An exposed stretch of β-strand beside a helix poses a mixed chemical problem. Backbone amides and carbonyls need precisely placed hydrogen-bond partners, nonpolar side chains need cover, and charged ones need water or a counter-charge. This site on a bacterial antibiotic biosynthesis monooxygenase combines helices, strands and a connecting loop, and the binder facing it is a nanobody.

The target sequence: MGRVSLVVTIGFEPESKAEILRALLEHRARCLRDEPGTLQFEVMVPAEDACKLVLFELYADASALAAHSQGPSIGLYRKDVAGKITTSVKYTCTMGDEPTPR

The starting nanobody: QVQLQESGGGLVQAGGSLRVSCAASGRVPDINAMAWFRQAPGKEREFLAAMNDFGNTKYGDSVRGRFTISRDYAKNSVDLQLDGLRPEDTAVYYCAANLNTNDVVRASAVEYWGQGTQVTVSS

Predicted complex (target, then binder):
Amino acid sequence: MGRVSLVVTIGFEPESKAEILRALLEHRARCLRDEPGTLQFEVMVPAEDACKLVLFELYADASALAAHSQGPSIGLYRKDVAGKITTSVKYTCTMGDEPTPR
Amino acid sequence: QVQLQESGGGLVQAGGSLRVSCAASGRVPDINAMAWFRQAPGKEREFLAAMNDFGNTKYGDSVRGRFTISRDYAKNSVDLQLDGLRPEDTAVYYCAANLNTNDVVRASAVEYWGQGTQVTVSS
């Protein structure tokens, strides 16, 4: 199986943004340092919506994504932001330049 | 593909408690939101409670204060603690999950359903 990516939009109340962004950047740093299969992790700030953040994450394969989802860093991040992320849209993708199984 | 399996239903006396559980399996390490609904005979599925991937909760008005939702993210499971049960709580309780959005409050937006577990409350 090829690489797996996530495109995630999260929403929150404006008062929570600073805490969420700090926690998310710490989570990003831990993942890139500690998870060999987490290849890329971008946290993007929308130019015109103060109540959203957009994430792009890239994993070596489905097992790498599973390791990330079961790992210690996302657990810490969940505690840091508990209850503050009110909306989420998530696309789990394969890469368009890689063949898919028939 | 996600498969949802409920458990913990049964018969209980009015005023009693039950805990229903739902486990997700399949190729889904990352479930965005999980929820509970119920359906009594001849009625529409009724939203009870939901929790997204980061602990934000929503409760239906009829159960606020009596039911408590919790998730175990490592096990991809969701529980509903049913307290203060009444005969009108008798229904099939259904687990629901969405991978993509956390909009699990509306039954029409639910991506995956479990098979249901019967809860029967005697007077």

All structures and binding outcomes here are computer predictions, with no assay behind them. Residues are numbered sequentially along each chain, without an antibody numbering scheme. Each design makes one or more swaps in the baseline, the best nanobody so far.

## Design 1: Leucine in CDR2

F54L scores far below the starting nanobody. The original F54 nestles against the target's Y77, R78, V81 and I85, while its backbone hydrogen-bonds to that of G83. With leucine, the complex cannot be modelled reliably. Leucine is hydrophobic too, so the patch probably calls for the size or flat shape of a ring.

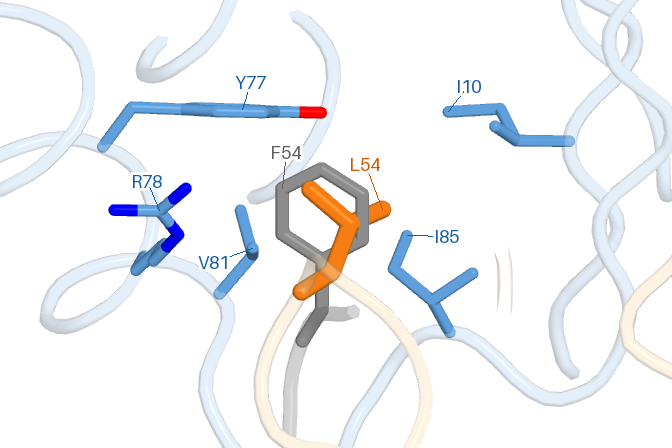
F54L near the target's Y77, R78, V81 and I85, with the old side chain in gray, the new one in orange and target residues in blue. Dashes in these pictures mark polar contacts in a single prediction; only those that persist from model to model count as bonds in the text.

## Design 2: Neighbours in CDR3

T101I+N102K is expected to be a far weaker binder. In the baseline, T101 rests on the target's V89, and N102 lies against T87 while hydrogen-bonding to the backbone of T86 and S88. The new design has no trustworthy binding geometry. A long lysine may be unable to replace asparagine's short-range bonds, though the isoleucine could also contribute.

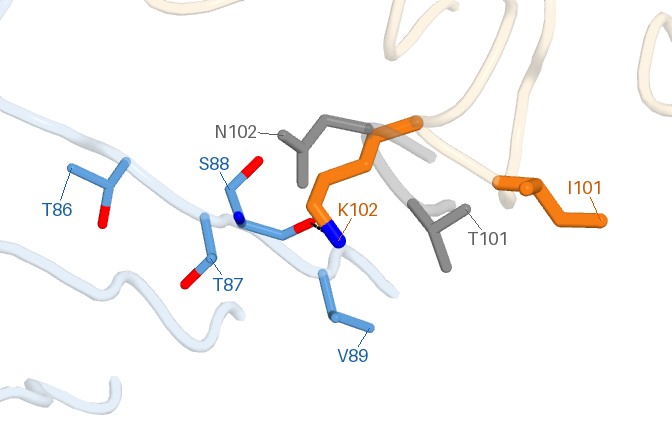
T101I+N102K beside the target's T86, T87, S88 and V89.

## Design 3: Glutamine at 99

L99Q scores level with the baseline and is not kept. Leucine only grazes the target's K90, and glutamine does the same. With so little contact, trading a greasy side chain for a polar one appears to matter little.

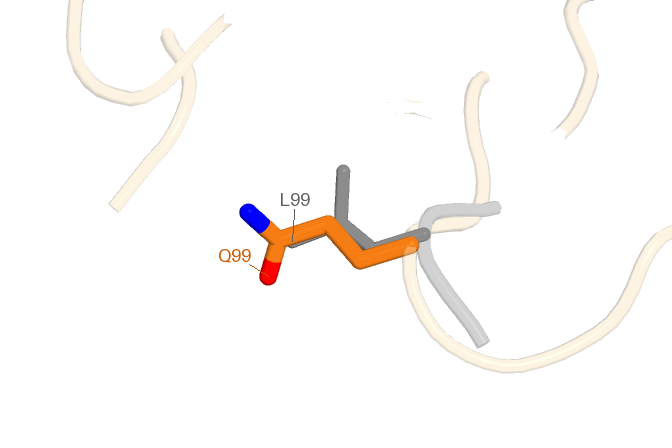
L99Q, with no target residue close enough to be drawn.

## Design 4: An amide and an indole

D30N+N102W badly underperforms in silico, with no dependable model of the complex. D30, in CDR1, has only glancing contact with the target's S69 and K90, whereas N102 is bonded to the strand backbone. Fitting tryptophan into that close polar contact seems the likelier problem, but the lost charge at 30 is not tested separately.

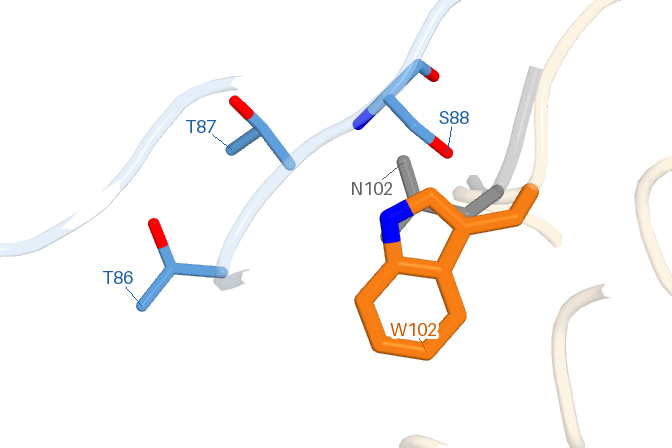
N102W beside the target's T86, T87 and S88.

## Design 5: A longer amide at 100

N100Q scores above the starting nanobody and becomes the baseline. N100 pairs with the target's K90 backbone to backbone. Glutamine retains that bond, and it also lies against the target's Y91 and hydrogen-bonds to it. One extra methylene apparently gives the amide the reach to engage the next residue along the strand.

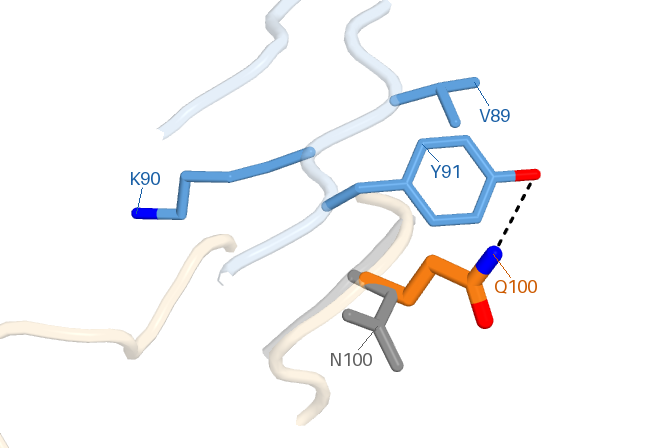
N100Q near the target's V89, K90 and Y91.

## Design 6: Tyrosine at 56

N56Y is expected to be a stronger binder, and joins N100Q in the baseline. Asparagine sits against the target's G83 and T86 and hydrogen-bonds to the G83 backbone. Tyrosine gives up the bond but covers the same residues. Glycine leaves its backbone exposed, and a broad ring lying over it may be worth more than a hydrogen bond that competes with water.

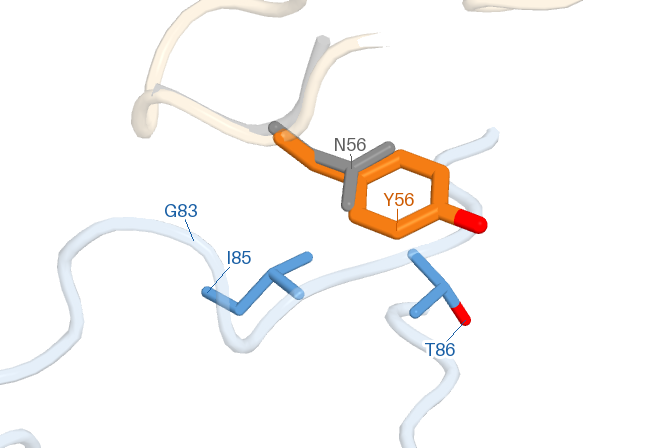
N56Y near the target's G83, I85 and T86.

## Design 7: Two small hydroxyls

D53S+L99T scores below the baseline and is dropped. D53 forms a salt bridge with the target's R78, and neutral serine preserves only the backbone hydrogen bond to it. T99, like leucine, hardly reaches the target's K90.

Elsewhere, the binder's D30 gains a salt bridge to K90 and T101 settles on the target's V89, while the binder's P29 leaves A66. The lost charge pair at 53 is the most plausible cause, although the swaps come together.

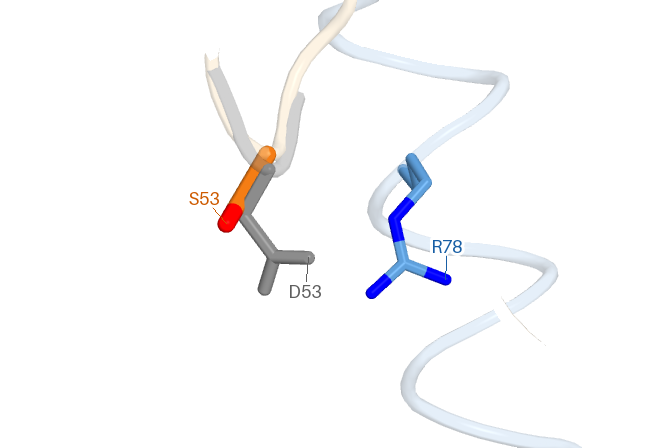
D53S beside the target's R78.

## Design 8: Asparagine at 99

L99N performs much like the baseline in silico, so leucine stays. Asparagine makes the same faint contact with the target's K90 as leucine and glutamine, again suggesting a position at the fringe of the interface.

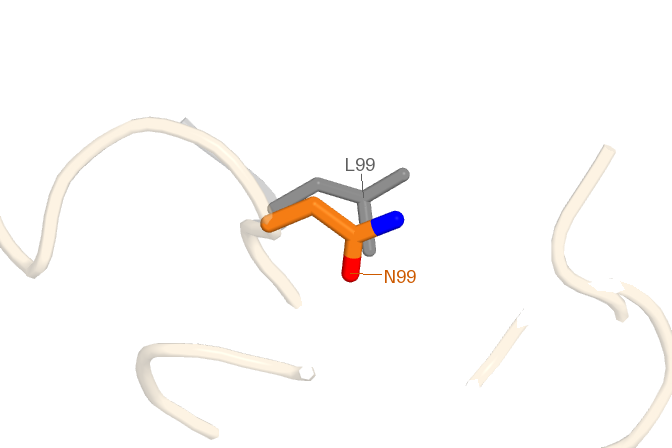
L99N, with no target residue within drawing range.

## Design 9: A side chain at 55

G55H is expected to bind about as well as the baseline and is not adopted. Glycine just brushes the target's G83, while histidine leans on R78 and A82. The added contact may be offset by losing glycine's backbone freedom. Touching more of the target does not guarantee a better prediction.

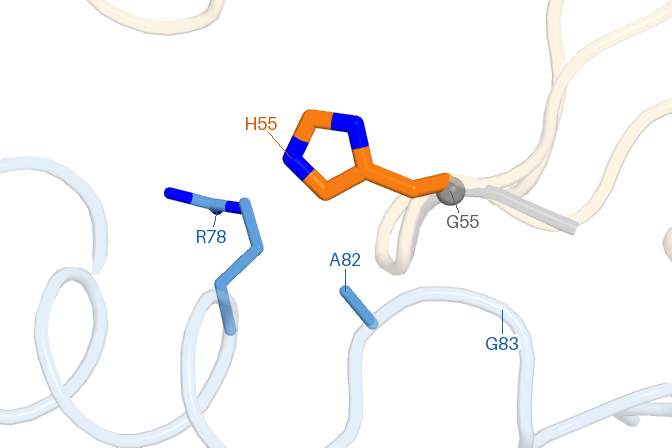
G55H near the target's R78, A82 and G83.

## Design 10: Two charges in CDR3

L99R+N102D outperforms the baseline in silico, and both swaps are carried forward. R99 only skims the target's K90 and T92. Aspartate, nearly the same shape as asparagine, keeps the contact with the target's T87 and the hydrogen bonds to the S88 backbone. It loses the bond to T86 but packs against S88.

Nearby, the binder's N32 adds packing and a hydrogen bond to S88, while D30 loses a backbone bond to K90. A closer fit around S88 could explain the gain, but neither swap can be credited alone.

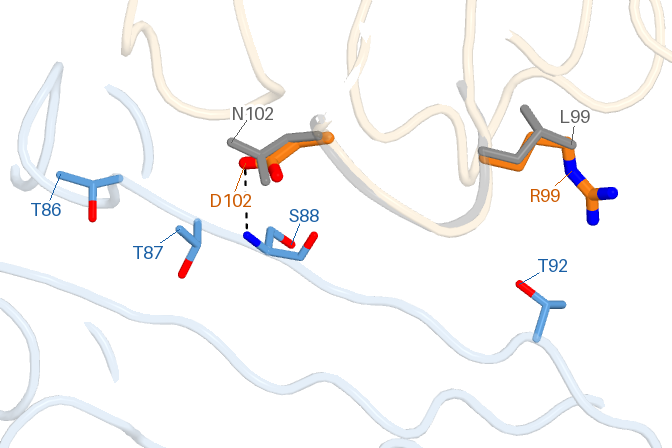
L99R+N102D near the target's T86, T87, S88 and T92.

## Design 11: Aspartate in CDR1

P29D scores about the same as the baseline, and proline remains. Proline touches the target's helix at A66. Aspartate extends that contact to L65 and S69 and hydrogen-bonds to S69. The cost of stripping water from a carboxylate, or of loosening the loop, may cancel the benefit.

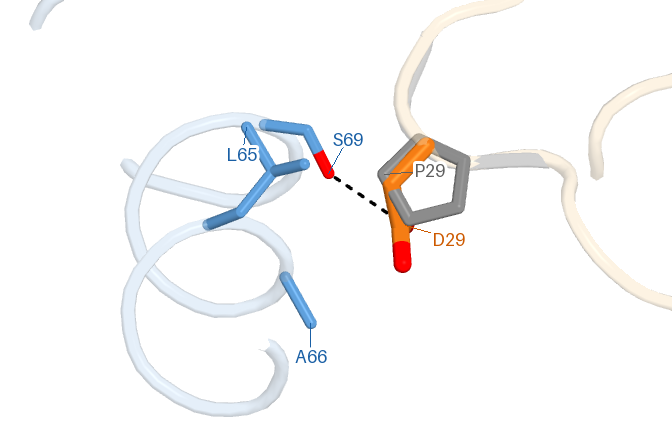
P29D against the target's L65, A66 and S69.

## Design 12: Revisiting 56 and 102

Y56N+D102W is expected to be a much weaker binder, and no convincing docked structure emerges. It removes the ring covering the target's G83 and T86, along with the aspartate at T87 and S88. Earlier baselines dock well enough with N56, whereas both designs containing W102 lose a reliable fit. That points toward tryptophan without isolating it.

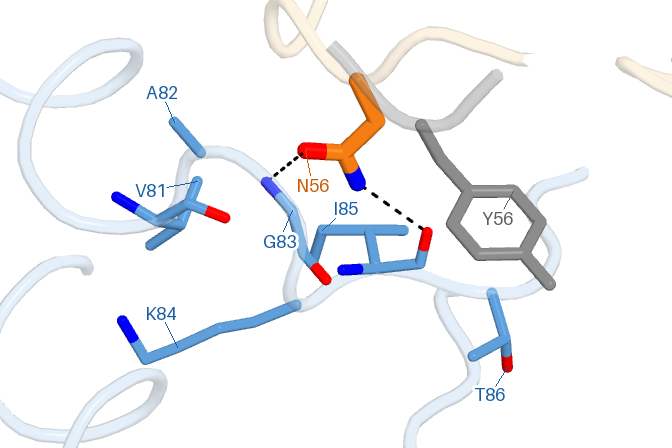
Y56N near the target's loop and strand from V81 to T86.

## Design 13: Neighbours in CDR2

D53Q+F54L scores far below the baseline. By now D53 makes salt bridges to both R78 and K90 on the target. Glutamine keeps the backbone bond to R78, and touches and hydrogen-bonds to K90, but has no charge to pair with either.

L54 reaches the target's Y77 and I85, losing the packing on R78 and V81 and the backbone bond to G83. The binder's N32 also loosens its hold on S88. F54L alone is very costly in the first design, so the share due to D53Q is unclear.

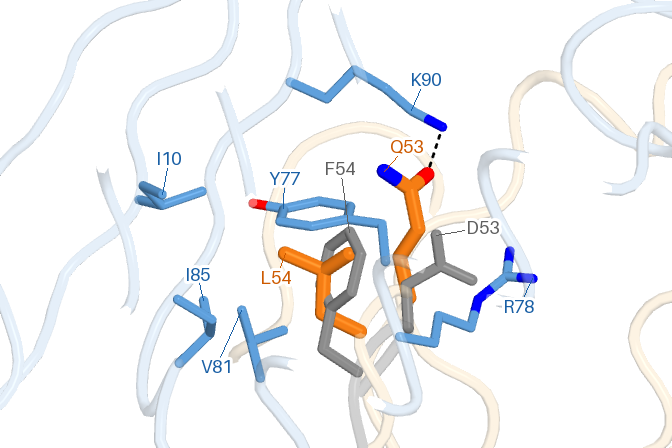
D53Q+F54L among the target's Y77, R78, V81, I85 and K90.

## Design 14: Glycine at 56

Y56G underperforms by a wide margin in silico. Tyrosine's cover over the target's G83 and T86 shrinks to marginal contact with G83 and I85, and the binder's F54 slips off V81. A side chain at 56 seems to supply contact of its own and to help seat the neighbouring ring.

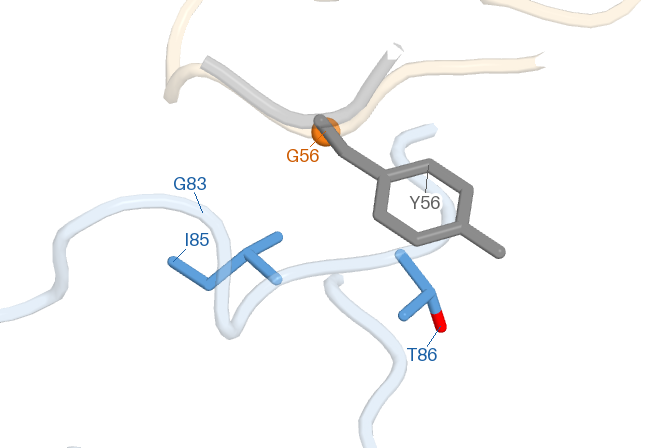
Y56G near the target's G83, I85 and T86.

## Design 15: Tyrosine at 32

N32Y is expected to be a far weaker binder. Like asparagine, tyrosine rests on the target's S88 and K90 and hydrogen-bonds to S88, but the bond to the S88 backbone is gone. The binder's D30, F54 and Q100 also lose contacts with the target's T92, V81 and Y91, respectively. Such scattered losses suggest that the bulky ring shifts the whole nanobody.

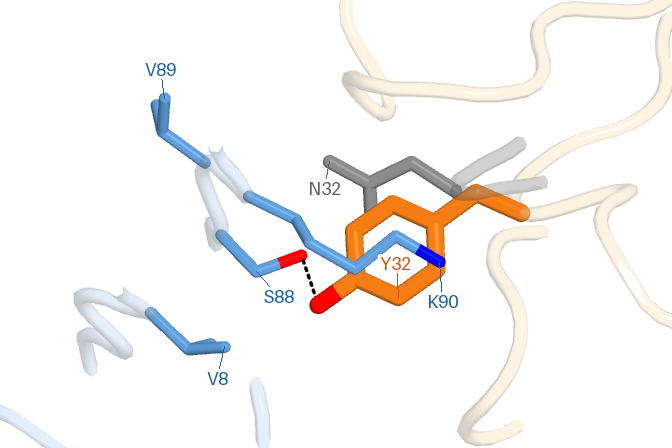
N32Y near the target's V8, S88, V89 and K90.

## Design 16: Methionine and glycine

N32M+F54G scores well below the baseline, a large drop. Methionine still touches the target's S88 and K90 but forms none of asparagine's hydrogen bonds. G54 keeps the backbone bond to G83 while vacating the patch of Y77, R78, V81 and I85.

The binder's D30 trades its bond to the target's T92 for a backbone bond to K90, and Q100 lifts off Y91. Either swap could be responsible, since both positions also fare poorly when changed alone to other residues.

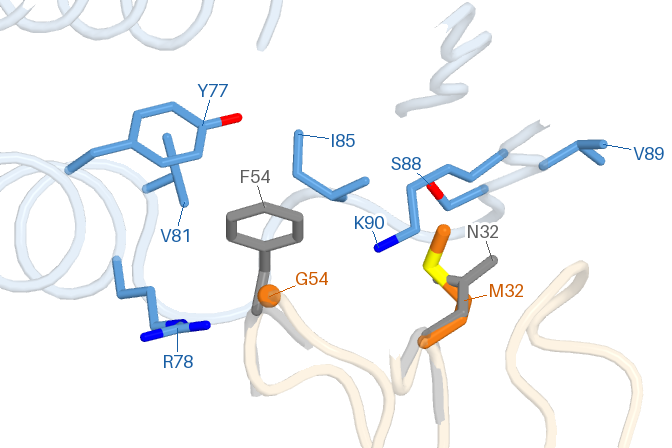
N32M+F54G near the target's Y77, R78, V81, I85, S88 and K90.

## Design 17: Two rings in CDR3

Q100Y+D102H heavily underperforms in silico. In the baseline, Q100 packs against the target's Y91 and pairs with the K90 backbone, and tyrosine does both. H102 keeps the T87 contact and the backbone pairing with S88, but exchanges aspartate's other S88 contacts for a bond to the T86 backbone. These modest changes do not readily explain so large a fall.

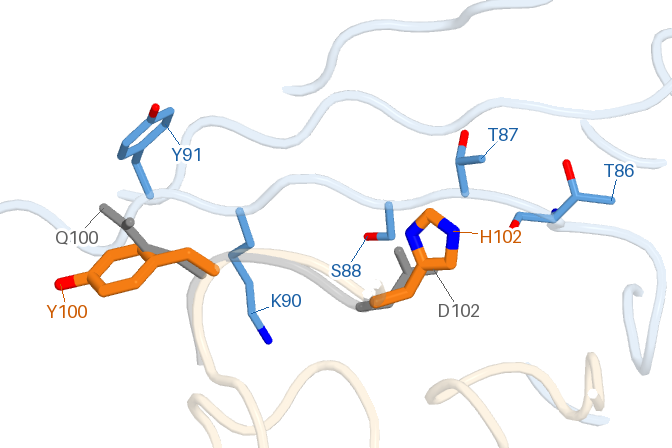
Q100Y+D102H along the target's T86, T87, S88, K90 and Y91.

## What this target wants

The best nanobody overall is design 10, carrying N56Y+L99R+N100Q+N102D. It scores far above the start, and its interface is modelled with confidence.

Its sequence: QVQLQESGGGLVQAGGSLRVSCAASGRVPDINAMAWFRQAPGKEREFLAAMNDFGYTKYGDSVRGRFTISRDYAKNSVDLQLDGLRPEDTAVYYCAANRQTDDVVRASAVEYWGQGTQVTVSS

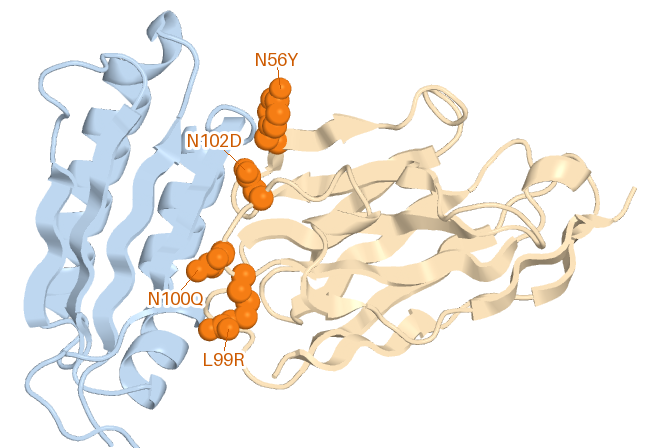
The whole final complex, with the target in pale blue, the binder in pale orange and side chains that differ from the start as orange spheres.

Along the target's helix and loop, the predictions favor aromatic cover: the binder's F54 on Y77, R78, V81 and I85, and its Y56 over G83 and T86. They also appear to favor an acid at binder position 53, between the target's R78 and K90, though that evidence comes from paired swaps.

Along the strand, they favor modest polar side chains: the binder's N32 and D102 hydrogen-bonding to the target's S88, and Q100 reaching Y91 while pairing with the K90 backbone. Binder positions 29, 55 and 99 tolerate the changes tried, but none of their single swaps brings a gain.

The predictions argue against shrinking the rings at 54 or 56, neutralizing 53, or putting a large side chain at 32. Every design with lysine, histidine or tryptophan at 102 also scores far lower, always alongside a second swap, so the models favor keeping that residue short and polar.